The target is a tautomerase cis-CaaD-like domain-containing protein from Helotiales.

Target sequence: MPFYHIHHVTSLSSDQRQALAKFITNLHSQTFNTPSLFVNIKFTHISNAEPEDFFVGGKAVGGKNYILANVRGGGDRGAEAFEGLAEKVEDAWDAVVIGTGGRGRGRGKELHACFVFPGLFGRERGMTLPLAGEDGQWLEDNWYHFEEMAKNGDDEFKDLIEEVGKRSELIGK

Starting nanobody, numbered sequentially along the chain: QVQLVESGGALVQPGGSLRLSCAASGFDIDDGLLRWYRQAPGKEREWVAGMIQGESFTSYEDSVKGRFTISRDDARNTVYLQMNSLKPEDTAVYYCNVLLVDDYWGQGTQVTVSS

All structures and effects on binding described here come from computation rather than experiment.

## Design 1: positions 32 and 100

The replacements G32→Y/L100→D alter CDR1 and CDR3 of the binder. G32 grazes target F23, while L100 lies loosely against target L27, Q30 and K88. Predicted binding is far weaker, and no reliable pose emerges. A ring may crowd the space at 32, or a carboxylate may be costly beside a partly nonpolar surface. The starting nanobody remains the baseline.

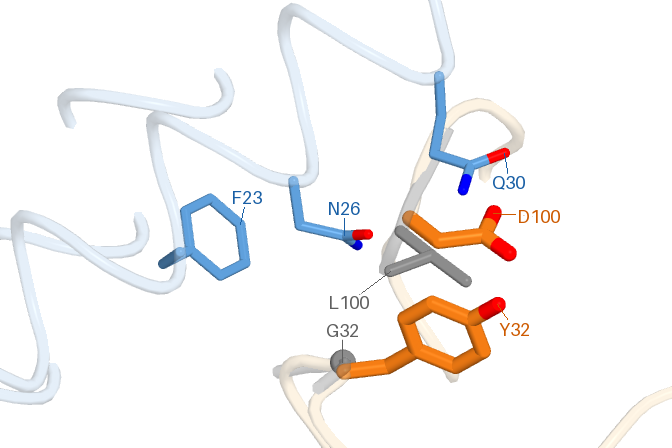
G32→Y/L100→D near target F23, N26 and Q30, with old side chains gray, new ones orange and target residues blue. The close-ups each come from a single predicted structure, whose polar contacts are dashed; the text follows the consensus of the predictions, so the two can differ.

## Design 2: positions 31 and 103

In D31→G/D103→N, the first aspartate forms a salt bridge with target K22 and hydrogen-bonds to target N26, whereas the second has no lasting contact. The pair is predicted to be neutral and is not retained. G31 only brushes target F23 and N26, and N103 stays out of contact. The polar bonds of D31 therefore seem dispensable, perhaps because water competes for them.

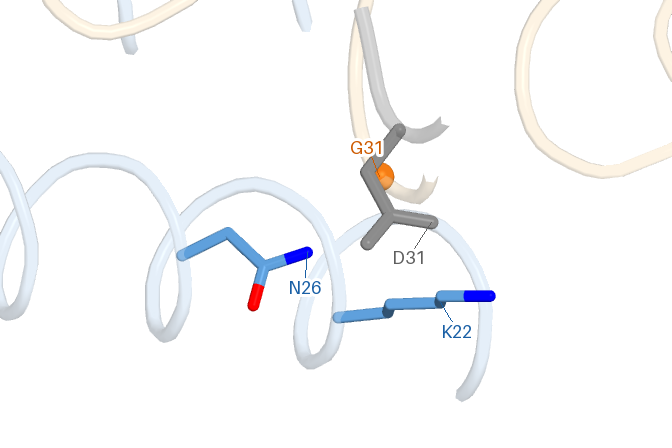
D31→G beside target K22 and N26.

## Design 3: positions 33 and 57

L33→V/F57→Q changes two hydrophobic binder residues. L33 rests on target F23, D91 and A95, and F57, in CDR2, covers target D15, Q16, A19 and V96. The design is inferior by the score and cannot be placed with confidence. Both replacements remove nonpolar surface, so either could account for the loss.

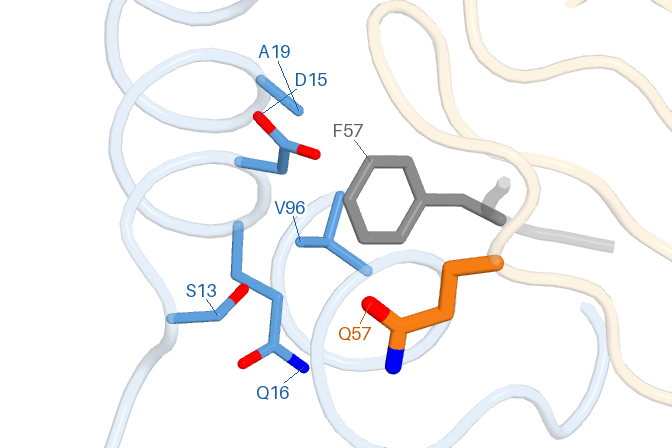
F57→Q near target D15, Q16, A19 and V96.

## Design 4: positions 56 and 102

S56→K/D102→N makes the binder more positive. S56 has no regular partner, and D102 only skims target K88. The combination is predicted to improve binding and becomes the baseline. K56 reaches target D15, packing against it and forming a salt bridge, while N102 remains as marginal as its predecessor. The new ion pair is the likelier cause, although the two replacements are not tested separately.

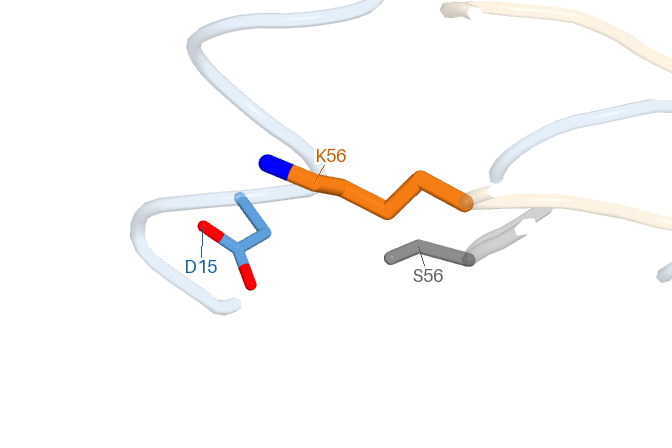
S56→K beside target D15.

## Design 5: positions 57 and 59

F57→Q/S59→Q places two amides in CDR2, where F57 spans target D15, Q16, A19 and V96, and S59 meets target G99. Predicted binding is weaker. Q57 keeps only the contact with target D15, and Q59 hydrogen-bonds to the backbone of target V96. The pose shifts, separating binder R35 from its salt bridge with target D91, and binder I52 from target F23. The ring at 57 probably helps hold the binder in register.

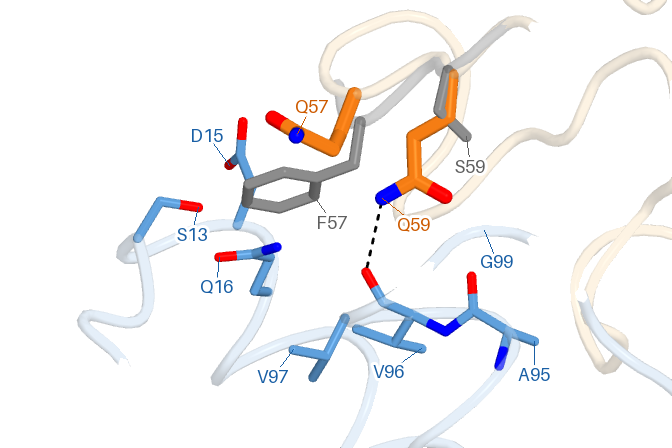
F57→Q/S59→Q near target D15, Q16, V96 and G99, with the old binder laid onto the new pose.

## Design 6: positions 52 and 99

I52→V/L99→K shortens a side chain that packs against target F23, A92 and V96, and puts a charge on one that lies along target K88 and D91. The result is a predicted loss. K99 forms salt bridges with target E87 and D91, but V52 gives up the isoleucine's contacts and touches target A95 instead. The new ion pairs may fail to repay the lost hydrophobic packing, or lysine may sit poorly beside target K88.

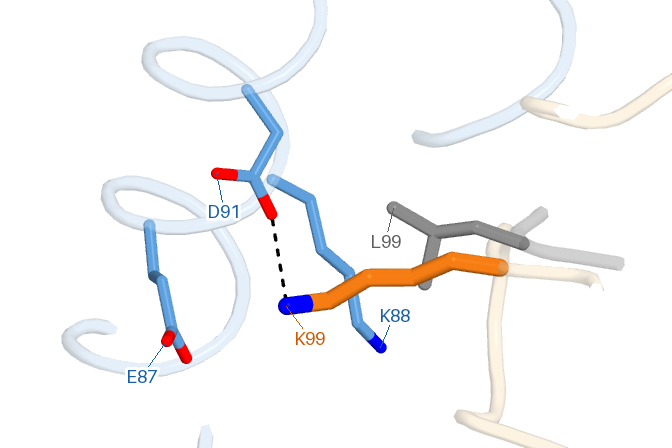
L99→K among target E87, K88 and D91.

## Design 7: positions 35 and 57

R35→N/F57→P replaces both the arginine paired with target D91 and the ring lying over target D15, Q16, A19 and V96. This is predicted to impair binding severely, and no dependable pose is found. Asparagine cannot supply the salt bridge, while proline offers less surface and restricts the backbone. Their shares of the loss cannot be separated.

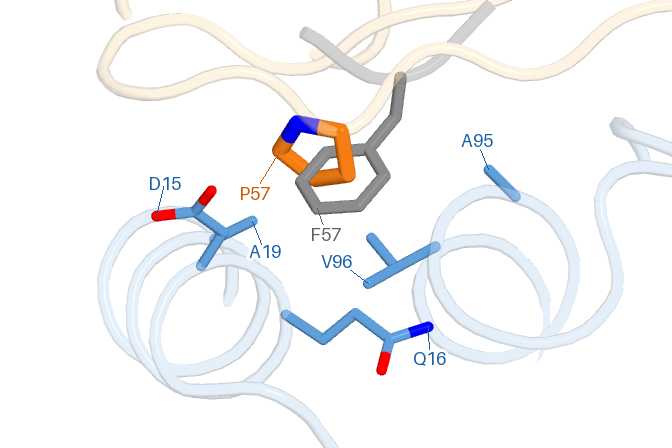
F57→P near target D15, Q16, A19 and V96.

## Design 8: positions 31 and 101

The next replacements are D31→G/V101→P. In the current baseline, D31 only grazes target K22, F23 and N26, while V101 packs against target Q30 and makes a backbone hydrogen bond to target K88. Predicted binding is essentially unchanged, so the baseline stands. G31 is equally peripheral, and P101 preserves both valine interactions while also touching target T31. Proline, compact and nonpolar like valine, appears to suit this part of CDR3.

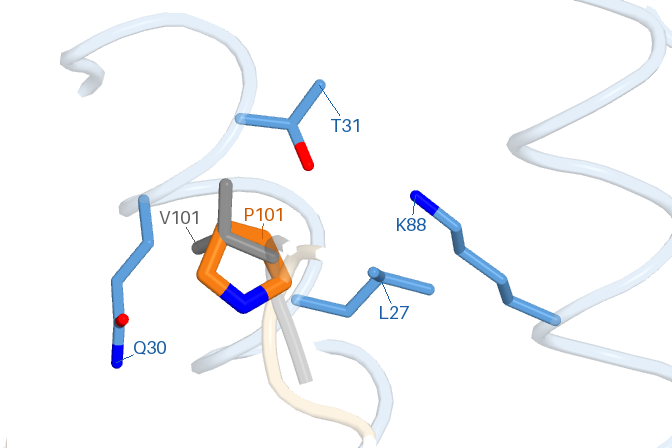
V101→P near target L27, Q30, T31 and K88.

## Design 9: positions 57 and 100

F57→Y/L100→Q adds polarity at two sites: F57 contacts target D15, Q16, A19 and V96, and L100 now rests against target N26. The pair is predicted to be deleterious. Y57 hydrogen-bonds to the backbone of target V96 but loses its packing with target D15 and A19. Q100 leaves target N26 and makes a backbone hydrogen bond to target K88. Additional hydrogen bonds seem a poor exchange for close packing at these sites.

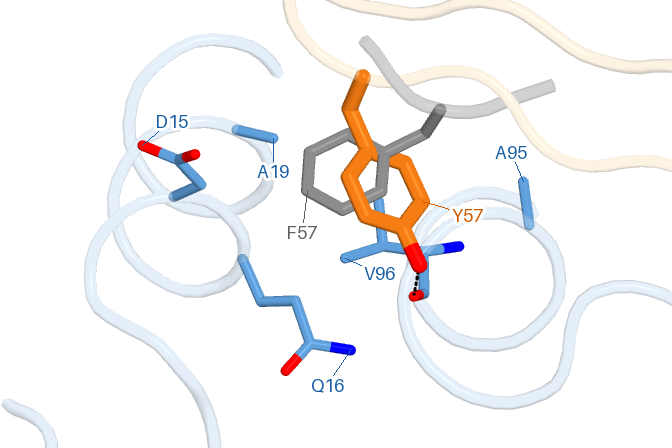
F57→Y near target D15, Q16, A19 and V96.

## Design 10: positions 99 and 101

L99→G/V101→I removes the side chain lying against target K88 and D91 and enlarges the one against target Q30. A large predicted loss follows, with no well-defined pose. Glycine may leave a gap and loosen CDR3, and isoleucine may be too bulky for the space that valine fills.

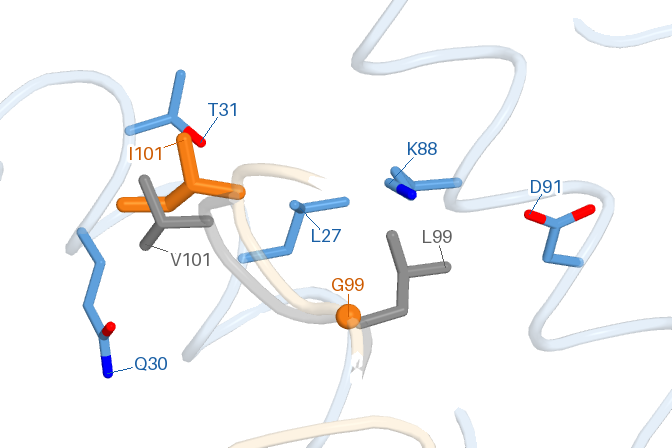
L99→G/V101→I near target Q30, T31, K88 and D91.

## Design 11: positions 35 and 101

In R35→N/V101→L, the outgoing arginine pairs with target D91, and the outgoing valine touches target Q30 and bonds through its backbone to target K88. The design is far inferior by the score and again lacks a reliable pose. The missing salt bridge and crowding at 101 are both plausible causes, and each echoes an earlier design.

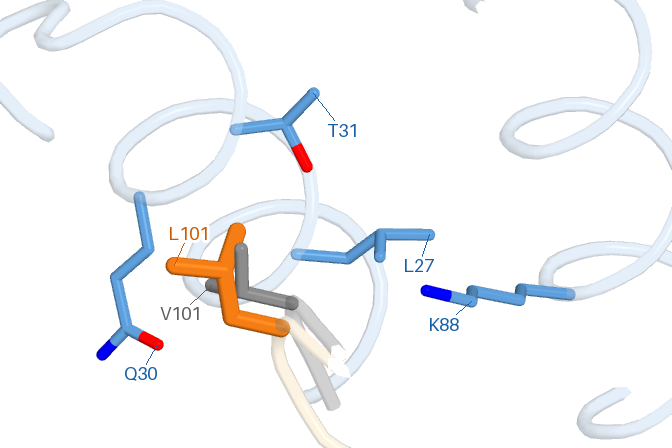
V101→L near target L27, Q30, T31 and K88.

## Design 12: positions 53 and 99

Q53→D/L99→E introduces two negative charges, where Q53 touches target A19 and L99 lies along target K88 and D91. Predicted binding is much stronger, and this design becomes the baseline.

D53 keeps the contact with target A19 and adds a salt bridge to target K22. E99 retains the leucine's packing, although its charge comes close to the like charge of target D91, an arrangement that does not itself explain a gain. Elsewhere, binder I52, L100 and V101 gain contacts with target A95, F23 and T31, respectively. The benefit may come from the new ion pair together with closer seating of the loops.

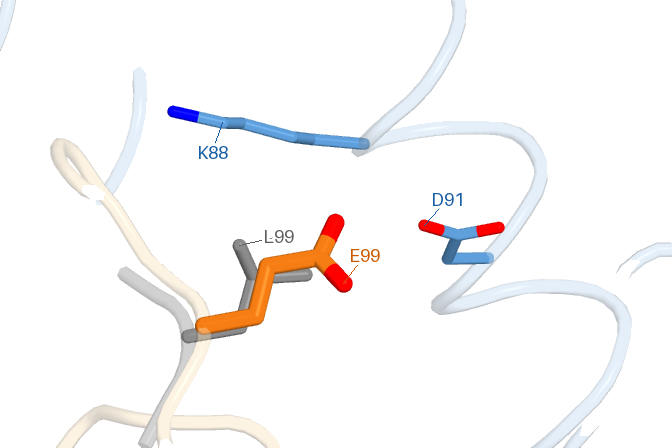
L99→E beside target K88 and D91.

## Design 13: positions 32 and 53

G32→I/D53→F puts large hydrophobic groups in place of the glycine near target F23 and the aspartate that contacts target A19 and K22. The replacements are predicted to impair binding. F53 packs against target Q18, A19 and K22 but cannot form the salt bridge, which passes to binder D31. I32 still only grazes target F23, and neighboring binder L33 loses contact with it. Bulk at 32 may disturb CDR1, consistent with design 1, though F53 could also contribute.

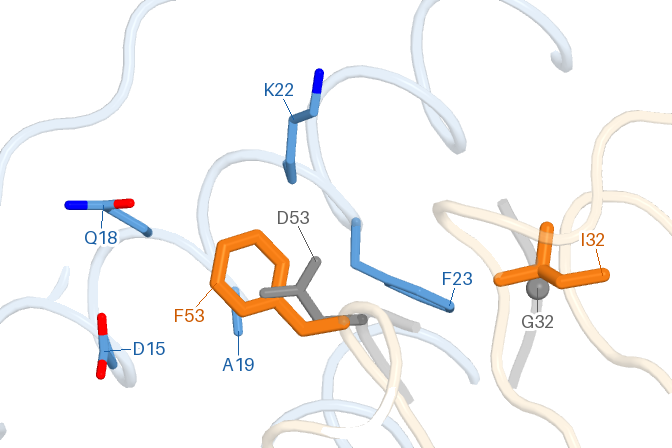
G32→I/D53→F near target Q18, A19, K22 and F23.

## Design 14: positions 35 and 59

R35→N/S59→I acts on a baseline in which R35 hydrogen-bonds to the backbone of target G101 instead of pairing with target D91. S59 touches target G99. The change is predicted to be neutral and is not carried forward. N35 makes no persistent contact, while I59 spreads over target A95, G99 and T100, and binder I52 loses target A95. The arginine may matter less without its salt bridge, or the isoleucine may offset its removal.

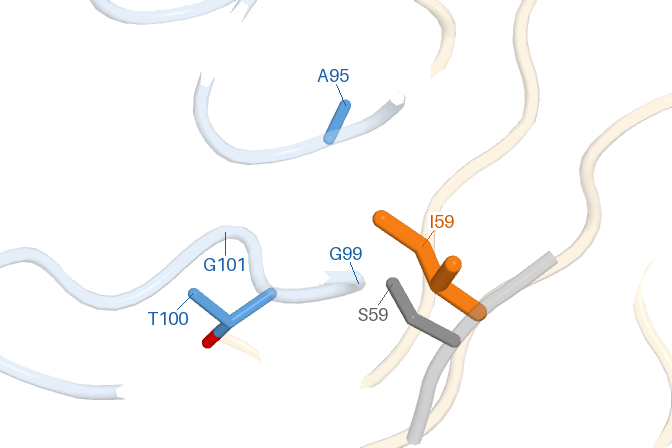
S59→I near target A95, G99, T100 and G101.

## Design 15: positions 53 and 100

D53→Y/L100→F introduces two aromatic rings. D53 contacts target A19 and pairs with target K22; L100 packs against target F23, N26 and L27, with a backbone hydrogen bond to target K88. The design is superior by the score and is adopted as the baseline.

Y53 lies against target A19 and K22 without a salt bridge. F100 keeps the leucine's interactions and extends to target Q30, and binder K56 regains its salt bridge with target D15, absent in the previous baseline. Because a ring at 53 also accompanies the loss in design 13, fuller packing by F100 is an attractive explanation, but neither replacement is isolated.

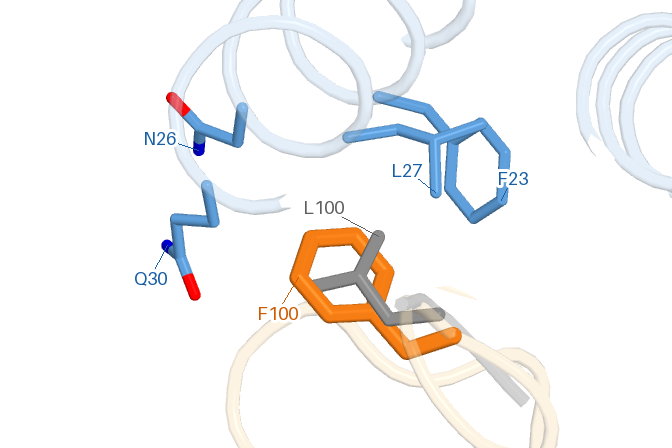
L100→F against target F23, N26, L27 and Q30.

## Design 16: positions 57 and 59

F57→K/S59→M puts long, flexible side chains in place of the ring on target D15, Q16, A19 and V96 and the serine on target G99. The pair is predicted to be strongly deleterious. M59 reaches target A95 as well as G99, but K57 finds no stable partner, despite the acidic target D15 nearby. Binder D31, Y53 and K56 also lose packing. Since position 59 accommodates a larger residue in design 14, removal of the ring is the likelier cause.

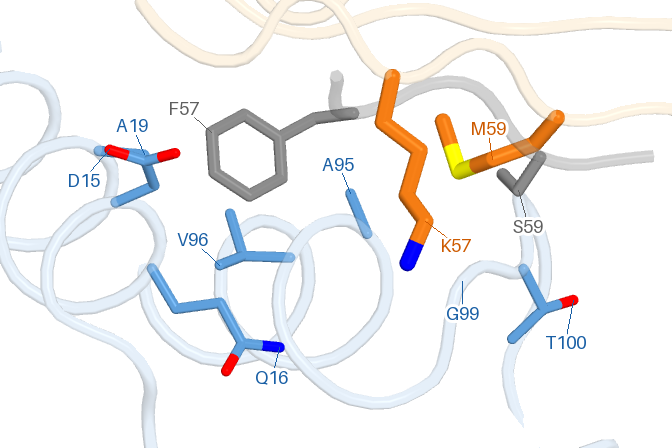
F57→K/S59→M near target D15, Q16, A19, A95, V96 and G99.

## Design 17: positions 31 and 100

D31→P/F100→Y alters the aspartate hydrogen-bonded to target N26 and the ring contacting target F23, N26, L27 and Q30. Here the outcome is a predicted loss. P31 touches target N26 without the hydrogen bond. Y100 bonds to the backbone of that same asparagine but loses contact with target F23. Satisfying the hydroxyl may draw the ring away from its hydrophobic partner, although proline could also strain CDR1.

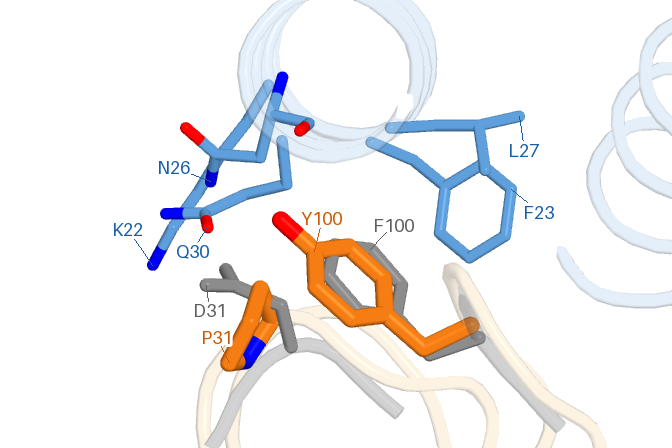
D31→P/F100→Y near target K22, F23, N26, L27 and Q30.

## Design 18: positions 57 and 100

F57→N/F100→W replaces the phenylalanine on target D15, Q16, A19 and V96 and the one on target F23, N26, L27 and Q30. Predicted binding is far weaker. N57 only skims the old site. W100 keeps target Q30 and the backbone hydrogen bond to target K88 but loses the other packing. Asparagine appears too small and polar for one site, and tryptophan too large for the other.

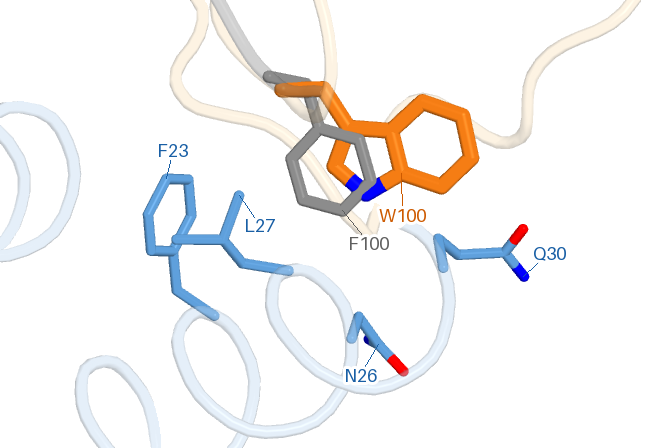
F100→W near target F23, N26, L27 and Q30.

## What the predictions favor

Design 15 is the best overall, with a confidently modelled interface and predicted binding much stronger than that of the starting nanobody. It carries Q53→Y/S56→K/L99→E/L100→F/D102→N.

Final sequence: QVQLVESGGALVQPGGSLRLSCAASGFDIDDGLLRWYRQAPGKEREWVAGMIYGEKFTSYEDSVKGRFTISRDDARNTVYLQMNSLKPEDTAVYYCNVEFVNDYWGQGTQVTVSS

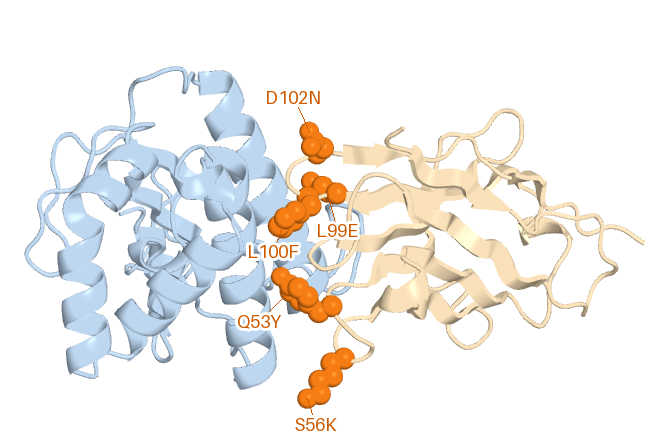
The final complex, with the target pale blue, the binder pale orange and side chains that differ from the start as orange spheres.

The predictions favor close hydrophobic packing on the target's helices, carried by CDR2 and CDR3. Phenylalanine is preferred at binder 57, over target D15, Q16, A19 and V96, and at binder 100, over target F23, N26, L27 and Q30. Binder I52 supplies aliphatic packing against target F23, A95 and V96. A compact valine or proline suits binder 101, beside target Q30 and T31, and the backbone at 100 and 101 bonds to target K88.

Around this core, the favored binder has lysine at 56 to pair with target D15, tyrosine or aspartate at 53 facing target K22, and glutamate at 99 along target K88, despite the nearby target D91. Framework W47 stays against target T100 and G101, though it is never varied. Binder positions 31 and 59 appear more permissive, as does 35 once its salt bridge is gone.

The predictions argue against replacing F57, putting polar or oversized groups at 100, enlarging 32 or 101, and trimming 33, 52 or 99. Since replacements always come in pairs, these preferences are inferences, best supported where the pattern recurs, as at 57 and 100. At those sites, added hydrogen bonds do not appear to compensate for lost packing.